Reading a nanobody's interface with a carrier domain

An isoleucine near the start of a helix offers an oily patch amid acidic side chains on our target, a carrier domain-containing protein from Gammaproteobacteria. The binder is a nanobody, numbered sequentially along its chain. Every structure and every effect on binding here comes from a computed prediction, not a measurement.

Target: MTQLNAILVANKIKEIISERLDLDIPISGINETAGLASEVGVDSIGFIELKFQCEEEFKIQIDEEEFVPEHFFSVHTLSSFIIEKSGALQQ

Starting nanobody: QVQLQESGGGLVQAGGSLRLSCAASGSLSIFRALGWYRQAPGKQRELVAVILRGRTYYADSVKGRFTISRDNAKNTVYLQMDSLRPEDTAVYYCNARPKANFRVQYWGQGTQVTVSS

The predicted pose of the binder on its target:
């Protein structure tokens, strides 16, 4: 719930998108609220890679029911989901 | 210049099985993603299954029925399709994305799978 945790998670997600999915967009060019499919350009395989990278990076498991547009719409929604998921597991 | 060649398609009755093969002209080790797509007439091409850095993902419509695998010694990717249904009828395409540039895609020519009732 701290601002620092949200910033770190969001920045890591942007790094994954920019550098590990090879989208030709710098981290600074990824708007946190932009649609990942419609505006950033993540395709179906890109979303699967994003899911796997987030699981590895944040040491969580994203279940099938959680791999949904509500969570993966933007960097903001995804970071919120990861923070909530990580907080539940760590407590 | 990587070439992908599918084989193993054909006509099969509902409930039957087929194994698709995708032979690569070079080592599979250069690829980050190896997968199968399918396209039914009048529909968009859709992801069926993918091996991505050693992990696998399946579309919901094929989970529990289809299995993707690879044989690195033969430079070949497989799609084992069991419990086939008429809605599985499509052209199946092999797809590969290199480690060097994930945005680049190599496609096979496709192999027809027809499942009759």
């Amino acid at each position: 719930m701290t601002q620092l945790n949200a910033i770190l998670v969001a920045n890591k997600i942007k790094e994954i998108i920019s550098e590990r999915l090879d989208l030709d967009i710098p981290i600074s060019g990824i708007n946190e609220t932009a649609g990942l499919a419609s505006e950033v350009g993540v395709d179906s395989i890109g979303f699967i890679e994003l899911k796997f990278q987030c699981e590895e990076e944040f040491k969580i498991q994203i279940d099938e029911e959680e791999f949904v547009p509500e969570h993966f719409f933007s960097v903001h929604t995804l970071s919120s989901f990861i923070i909530e998921k990580s907080g539940a597991l760590q407590q | 210049q990587v070439q992908l060649q599918e084989s193993g398609g054909g006509l099969v009755q509902a409930g039957g099985s087929l194994r698709l093969s995708c032979a690569a002209s070079g080592s599979l080790s250069i690829f980050r993603a190896l997968g199968w797509y399918r396209q039914a007439p009048g529909k968009q091409r859709e992801l069926v299954a993918v091996i991505l850095r050693g992990r696998t993902y399946y579309a919901d419509s094929v989970k529990g029925r289809f299995t993707i695998s690879r044989d690195n010694a033969k430079n070949t990717v497989y799609l084992q399709m069991d419990s086939l249904r008429p809605e599985d009828t499509a052209v199946y395409y092999c797809n590969a994305r290199p480690k060097a540039n994930f945005r680049v895609q190599y496609w096979g020519q496709g192999t027809q799978v027809t499942v009759s009732s």

That isoleucine is the target's I45, followed along the helix by I48, E49, F52, E55 and E56, with D22 and D43 in nearby loops. Each mutant is made from, and compared with, the current lead, initially the starting nanobody.

1. Problem: In the binder's CDR3, R97 pairs with target D43 and rests on I45, while F102 touches L21, D22 and I45. Would R97K with F102E hurt the predicted grip? Solution: Yes, it would weaken it. K97 keeps arginine's contacts, but E102 only grazes D22. An acid beside an acid may be unwelcome, though neither substitution is isolated here.

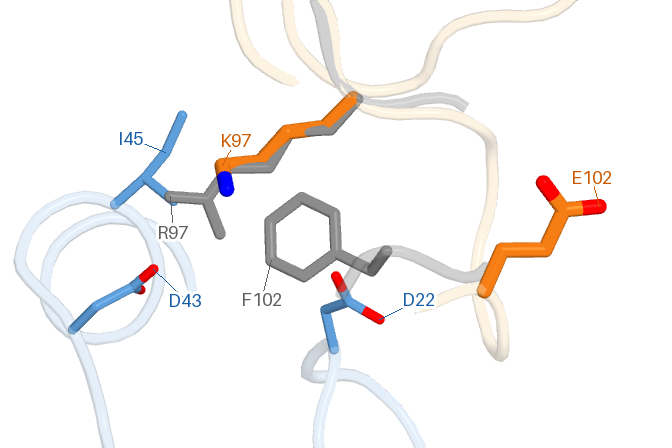
F102E and R97K near target D22, D43 and I45, with the old binder laid onto the new pose; old side chains are gray, new ones orange and target residues blue. In every panel, a dashed line is a polar contact in that particular model; the description keeps to bonds found in a majority of the models.

2. Problem: The binder's V50, in CDR2, brushes target I45 and I48. Is V50E predicted to bind worse than the current lead? Solution: Yes, far worse. No reliable binding arrangement emerges, probably because a charge pressed against these hydrocarbons sheds water without finding a partner.

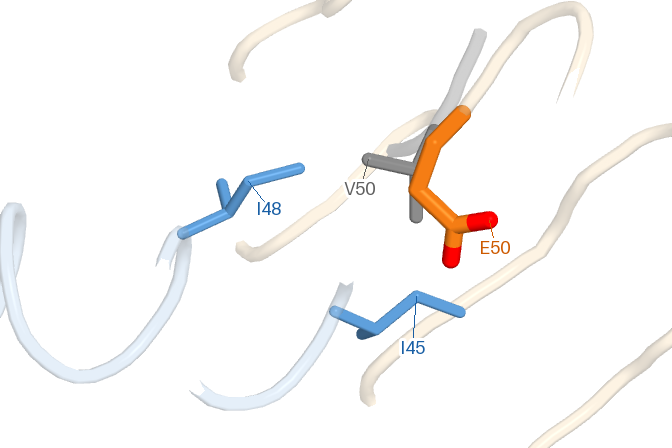
V50E beside target I45 and I48.

3. Problem: The binder's R55, in CDR2, lies against target F52 and forms salt bridges with E55 and E56, although the positive K51 is close. Should we expect R55A to leave binding intact, or change it? Solution: Change it, for the worse. Alanine makes no lasting contact, suggesting that arginine's reach and charge outweigh any repulsion from K51.

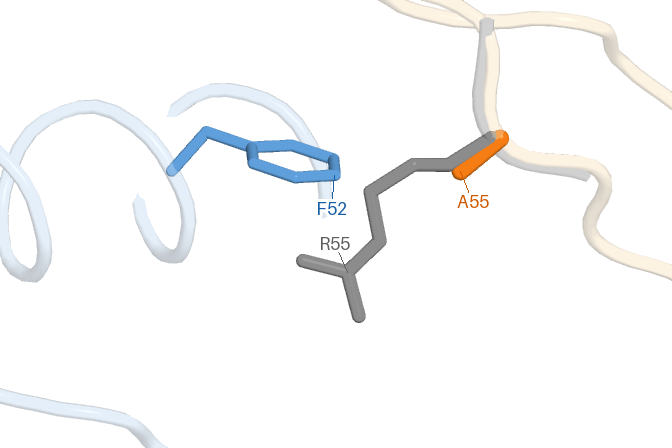
R55A near target F52, with the old binder laid onto the new pose.

4. Problem: The binder's F102 meets target L21, D22 and I45, and its backbone hydrogen-bonds to D22. Would F102T hurt the modelled grip? Solution: No, it should hold about steady. Threonine only skims D22, and some neighbouring contacts fade. The contacts do not explain this tolerance, but the ring appears dispensable.

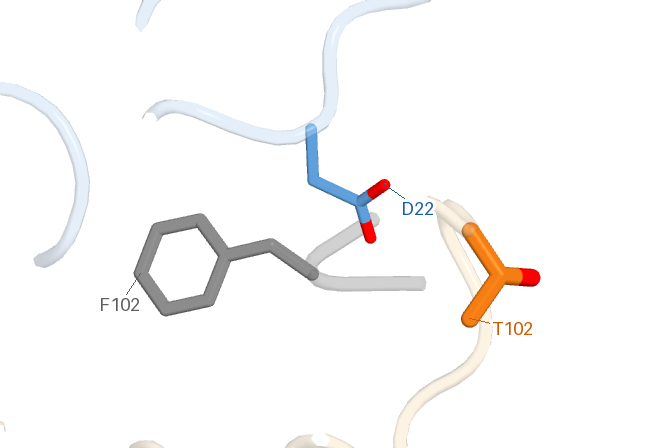
F102T near target D22, with the old binder laid onto the new pose.

5. Problem: The binder's R97 bridges to target D43 and leans on I45. Is R97Q a worse binder in the prediction? Solution: Yes, it is worse. Glutamine still reaches I45 but loses the salt bridge, so the positive charge probably matters.

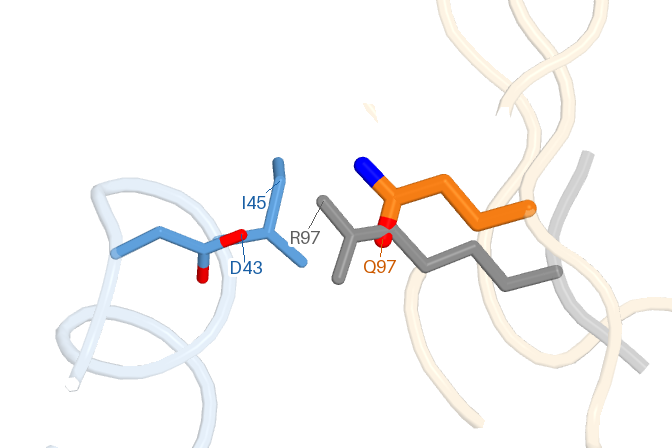
R97Q beside target D43 and I45.

6. Problem: In CDR2, the binder's L52 nestles against target I48, E49 and F52, while its T56 grazes F52. Should we expect L52F with T56S to preserve binding, or change it? Solution: Change it, much for the worse. The model cannot place this mutant with confidence. A rigid ring may crowd the helix, but the serine could share responsibility.

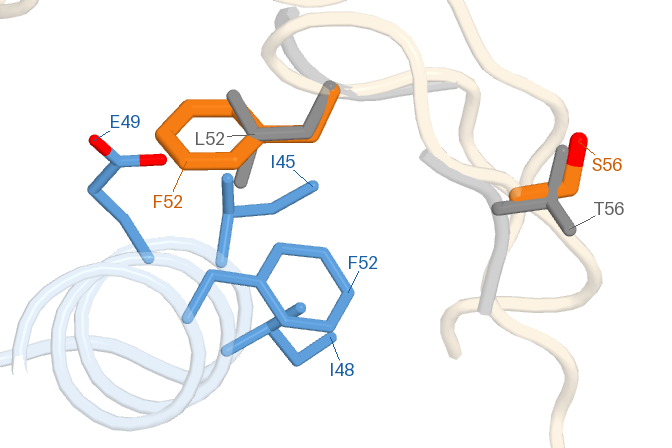
L52F and T56S near target I45, I48, E49 and F52, with the mutant laid onto the earlier design's pose.

7. Problem: The binder's V50 has only slight contact with target I45 and I48. Would V50I loosen the predicted grip? Solution: No, it should stay much the same. Isoleucine settles against I45, while binder F102 loses touch with target L21. Unlike glutamate, it keeps this spot nonpolar, which may be all that is required.

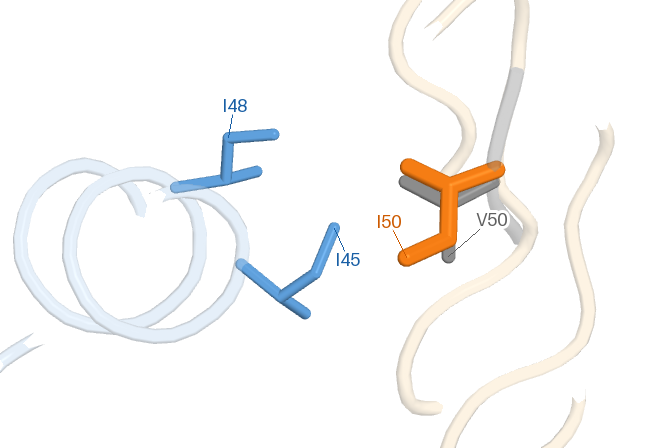
V50I beside target I45 and I48.

8. Problem: The binder's R32, in CDR1, forms salt bridges with target D22 and E49 and hydrogen-bonds to the backbone of R20. Is R32F computed to bind worse than the current lead? Solution: Yes, it is worse. The ring merely rests on E49. With neither charge nor a hydrogen-bond donor, it seems a poor match for this polar corner.

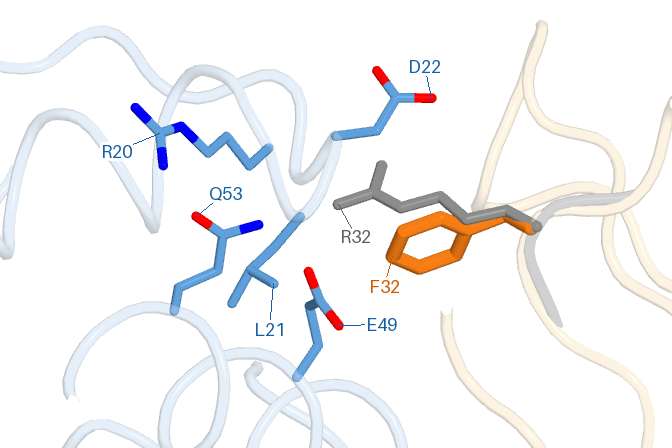
R32F among target R20, L21, D22, E49 and Q53.

9. Problem: The binder's L52 sits against target I48, E49 and F52. Should we expect L52S to leave binding intact, or change it? Solution: Leave it roughly intact. Serine still touches F52 and hydrogen-bonds to E49, perhaps offsetting the lost hydrophobic contact and the lost bridge between binder R53 and E49.

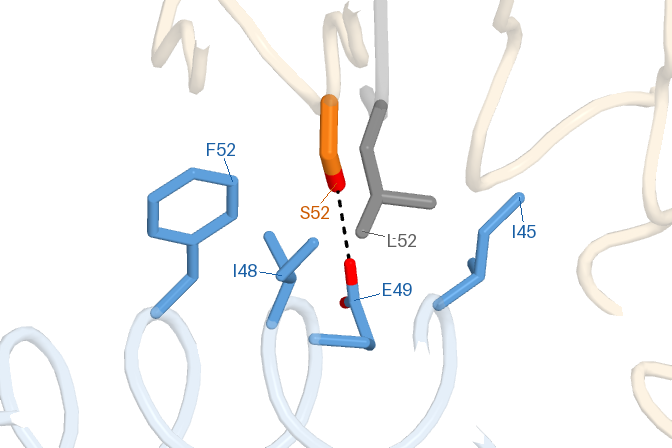
L52S near target I45, I48, E49 and F52.

10. Problem: The binder's R53, in CDR2, pairs with target E49 and E56. Would R53H hurt the predicted grip? Solution: No, it should hold about steady. Histidine hydrogen-bonds to E49 and lies against both it and F52, which plausibly compensates for the missing salt bridges.

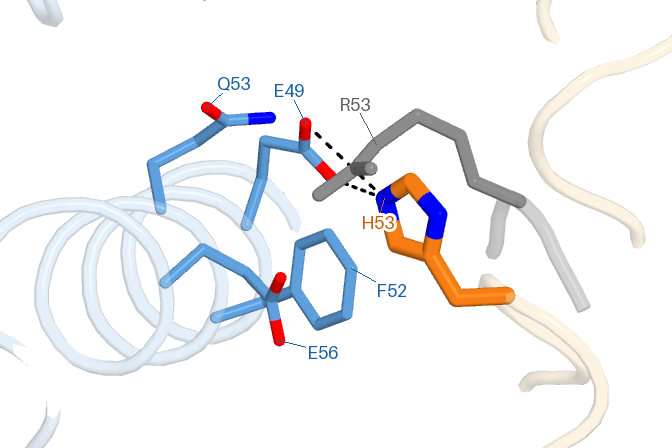
R53H among target E49, F52, Q53 and E56.

11. Problem: The binder's T56 makes only glancing contact with target F52. Is T56I predicted to bind worse than the current lead? Solution: No, it is better, and becomes the current lead. Isoleucine also just grazes F52, while the binder's framework L47 gains contact with target I48. Direct contact does not explain the gain; a subtle shift in how CDR2 sits might.

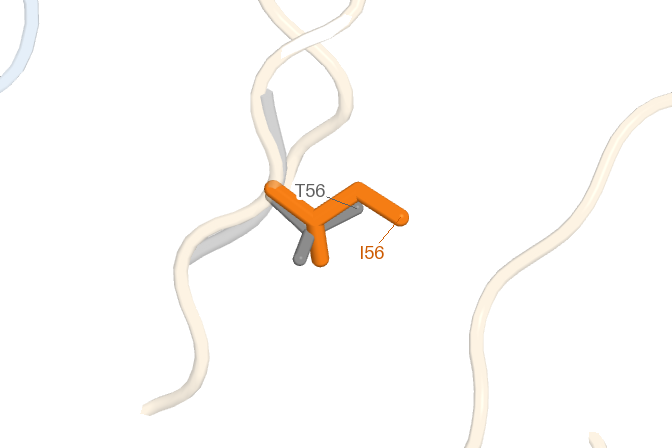
T56I, with no target residue close enough to be drawn.

12. Problem: In CDR2, the binder's R55 engages target F52, E55 and E56, and its Y57 covers I48 and F67. Should we expect R55S with Y57L to preserve binding, or change it? Solution: Change it, greatly for the worse. Serine loses the salt bridges, and leucine keeps I48 but misses F67. The lost charge probably contributes, as with R55A, but tyrosine's share cannot be separated.

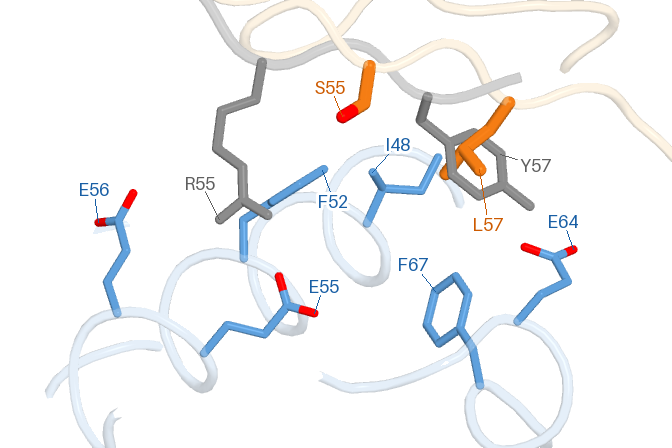
Y57L and R55S near target I48, F52, E55, E56, E64 and F67.

13. Problem: The binder's I56 brushes target F52, while R103, in CDR3, lies along D22 and L23 and hydrogen-bonds to the D22 backbone. Would I56T with R103G hurt the modelled grip? Solution: Yes, it would weaken it. Threonine still brushes F52, and glycine scarcely reaches D22. Losing arginine may cost something, but undoing the helpful T56I could alone account for the decline.

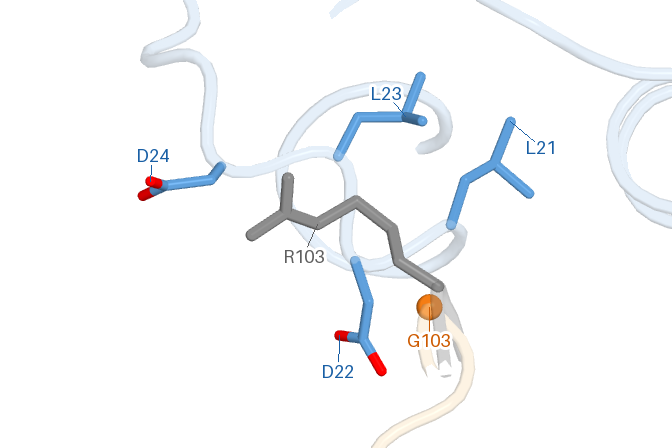
R103G near target L21, D22, L23 and D24.

14. Problem: The binder's A100, in CDR3, lightly touches target D22. Is A100S predicted to bind worse than the current lead? Solution: No, it is about equivalent, so alanine stays. Serine finds no steady partner, and its hydroxyl presumably just faces water.

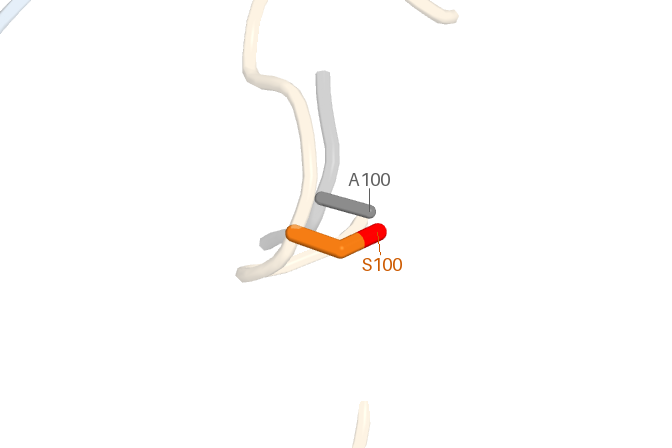
A100S, with no target residue close enough to be drawn.

15. Problem: In CDR3, the binder's P98 has no lasting target contact, while F102 now touches target L21, D22, I45 and E49. Should we expect P98L with F102L to leave binding intact, or change it? Solution: Change it, for the better, and both substitutions enter the current lead. L98 stays clear of the target. L102 keeps L21, I45, E49 and the backbone hydrogen bond to D22, while binder V50 closes onto I45. Leucine may fit better, or removing proline may relax the loop; we cannot assign the credit.

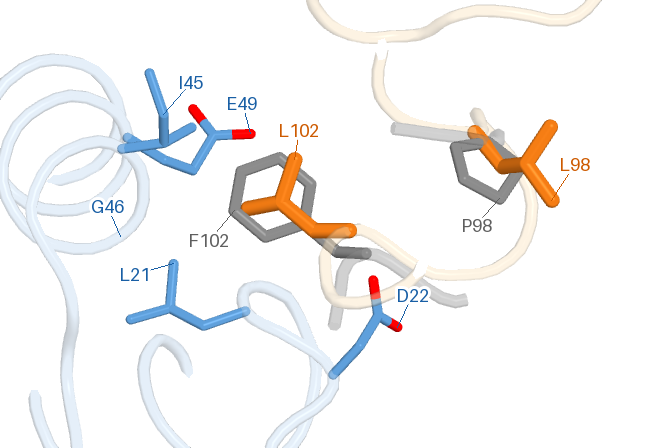
F102L and P98L near target L21, D22, I45, G46 and E49.

16. Problem: The binder's L102 contacts target L21, I45 and E49, with a backbone hydrogen bond to D22. Would L102G hurt the predicted grip? Solution: Yes, it would weaken it severely. Glycine hardly meets D22, and binder R53 and R55 both lose their bridges to target E56. Since threonine was tolerated in the starting design with little contact, glycine's flexibility may matter as well as its missing side chain.

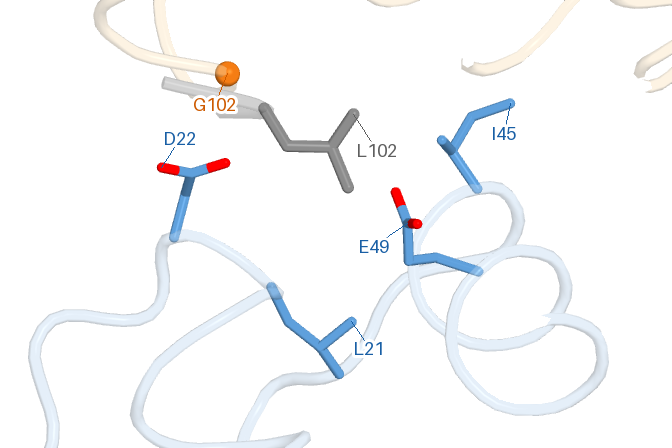
L102G near target L21, D22, I45 and E49.

The best design overall carries T56I, P98L and F102L. It has a confidently modelled interface and is predicted to bind far better than the starting nanobody.

Final nanobody: QVQLQESGGGLVQAGGSLRLSCAASGSLSIFRALGWYRQAPGKQRELVAVILRGRIYYADSVKGRFTISRDNAKNTVYLQMDSLRPEDTAVYYCNARLKANLRVQYWGQGTQVTVSS

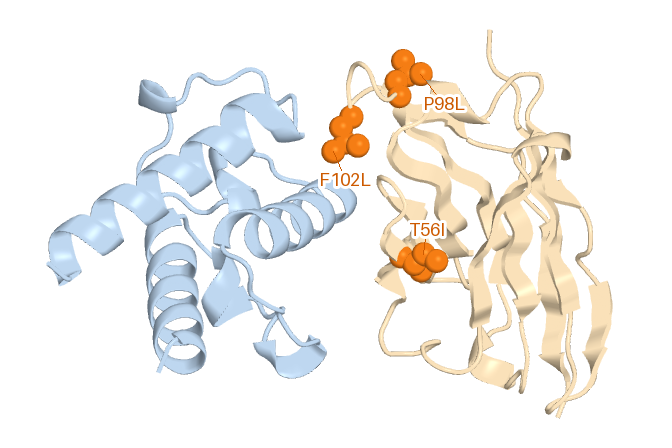
The whole final complex, with the target pale blue, the binder pale orange and side chains that differ from the start as orange spheres.

What, then, does this target want? The predictions favor a nonpolar cover for its I45 and I48, supplied by binder Y37, L47, V50 and Y57, with valine or isoleucine at 50. Around that cover they favor positive charges: binder R32 facing target D22, R97 facing D43, and R55 facing E55 and E56. They also favor isoleucine at binder position 56, and leucines at 98 and 102 taken together. There is latitude at binder 52, 53 and 100, which accept serine, histidine and serine respectively.

The predictions argue against an acid at binder 50, glycine at 102, and neutral replacements for the arginines at 32, 55 and 97. An acid at 102, a ring at 52, leucine at 57 and glycine at 103 are also suspect, though each appears only alongside another substitution.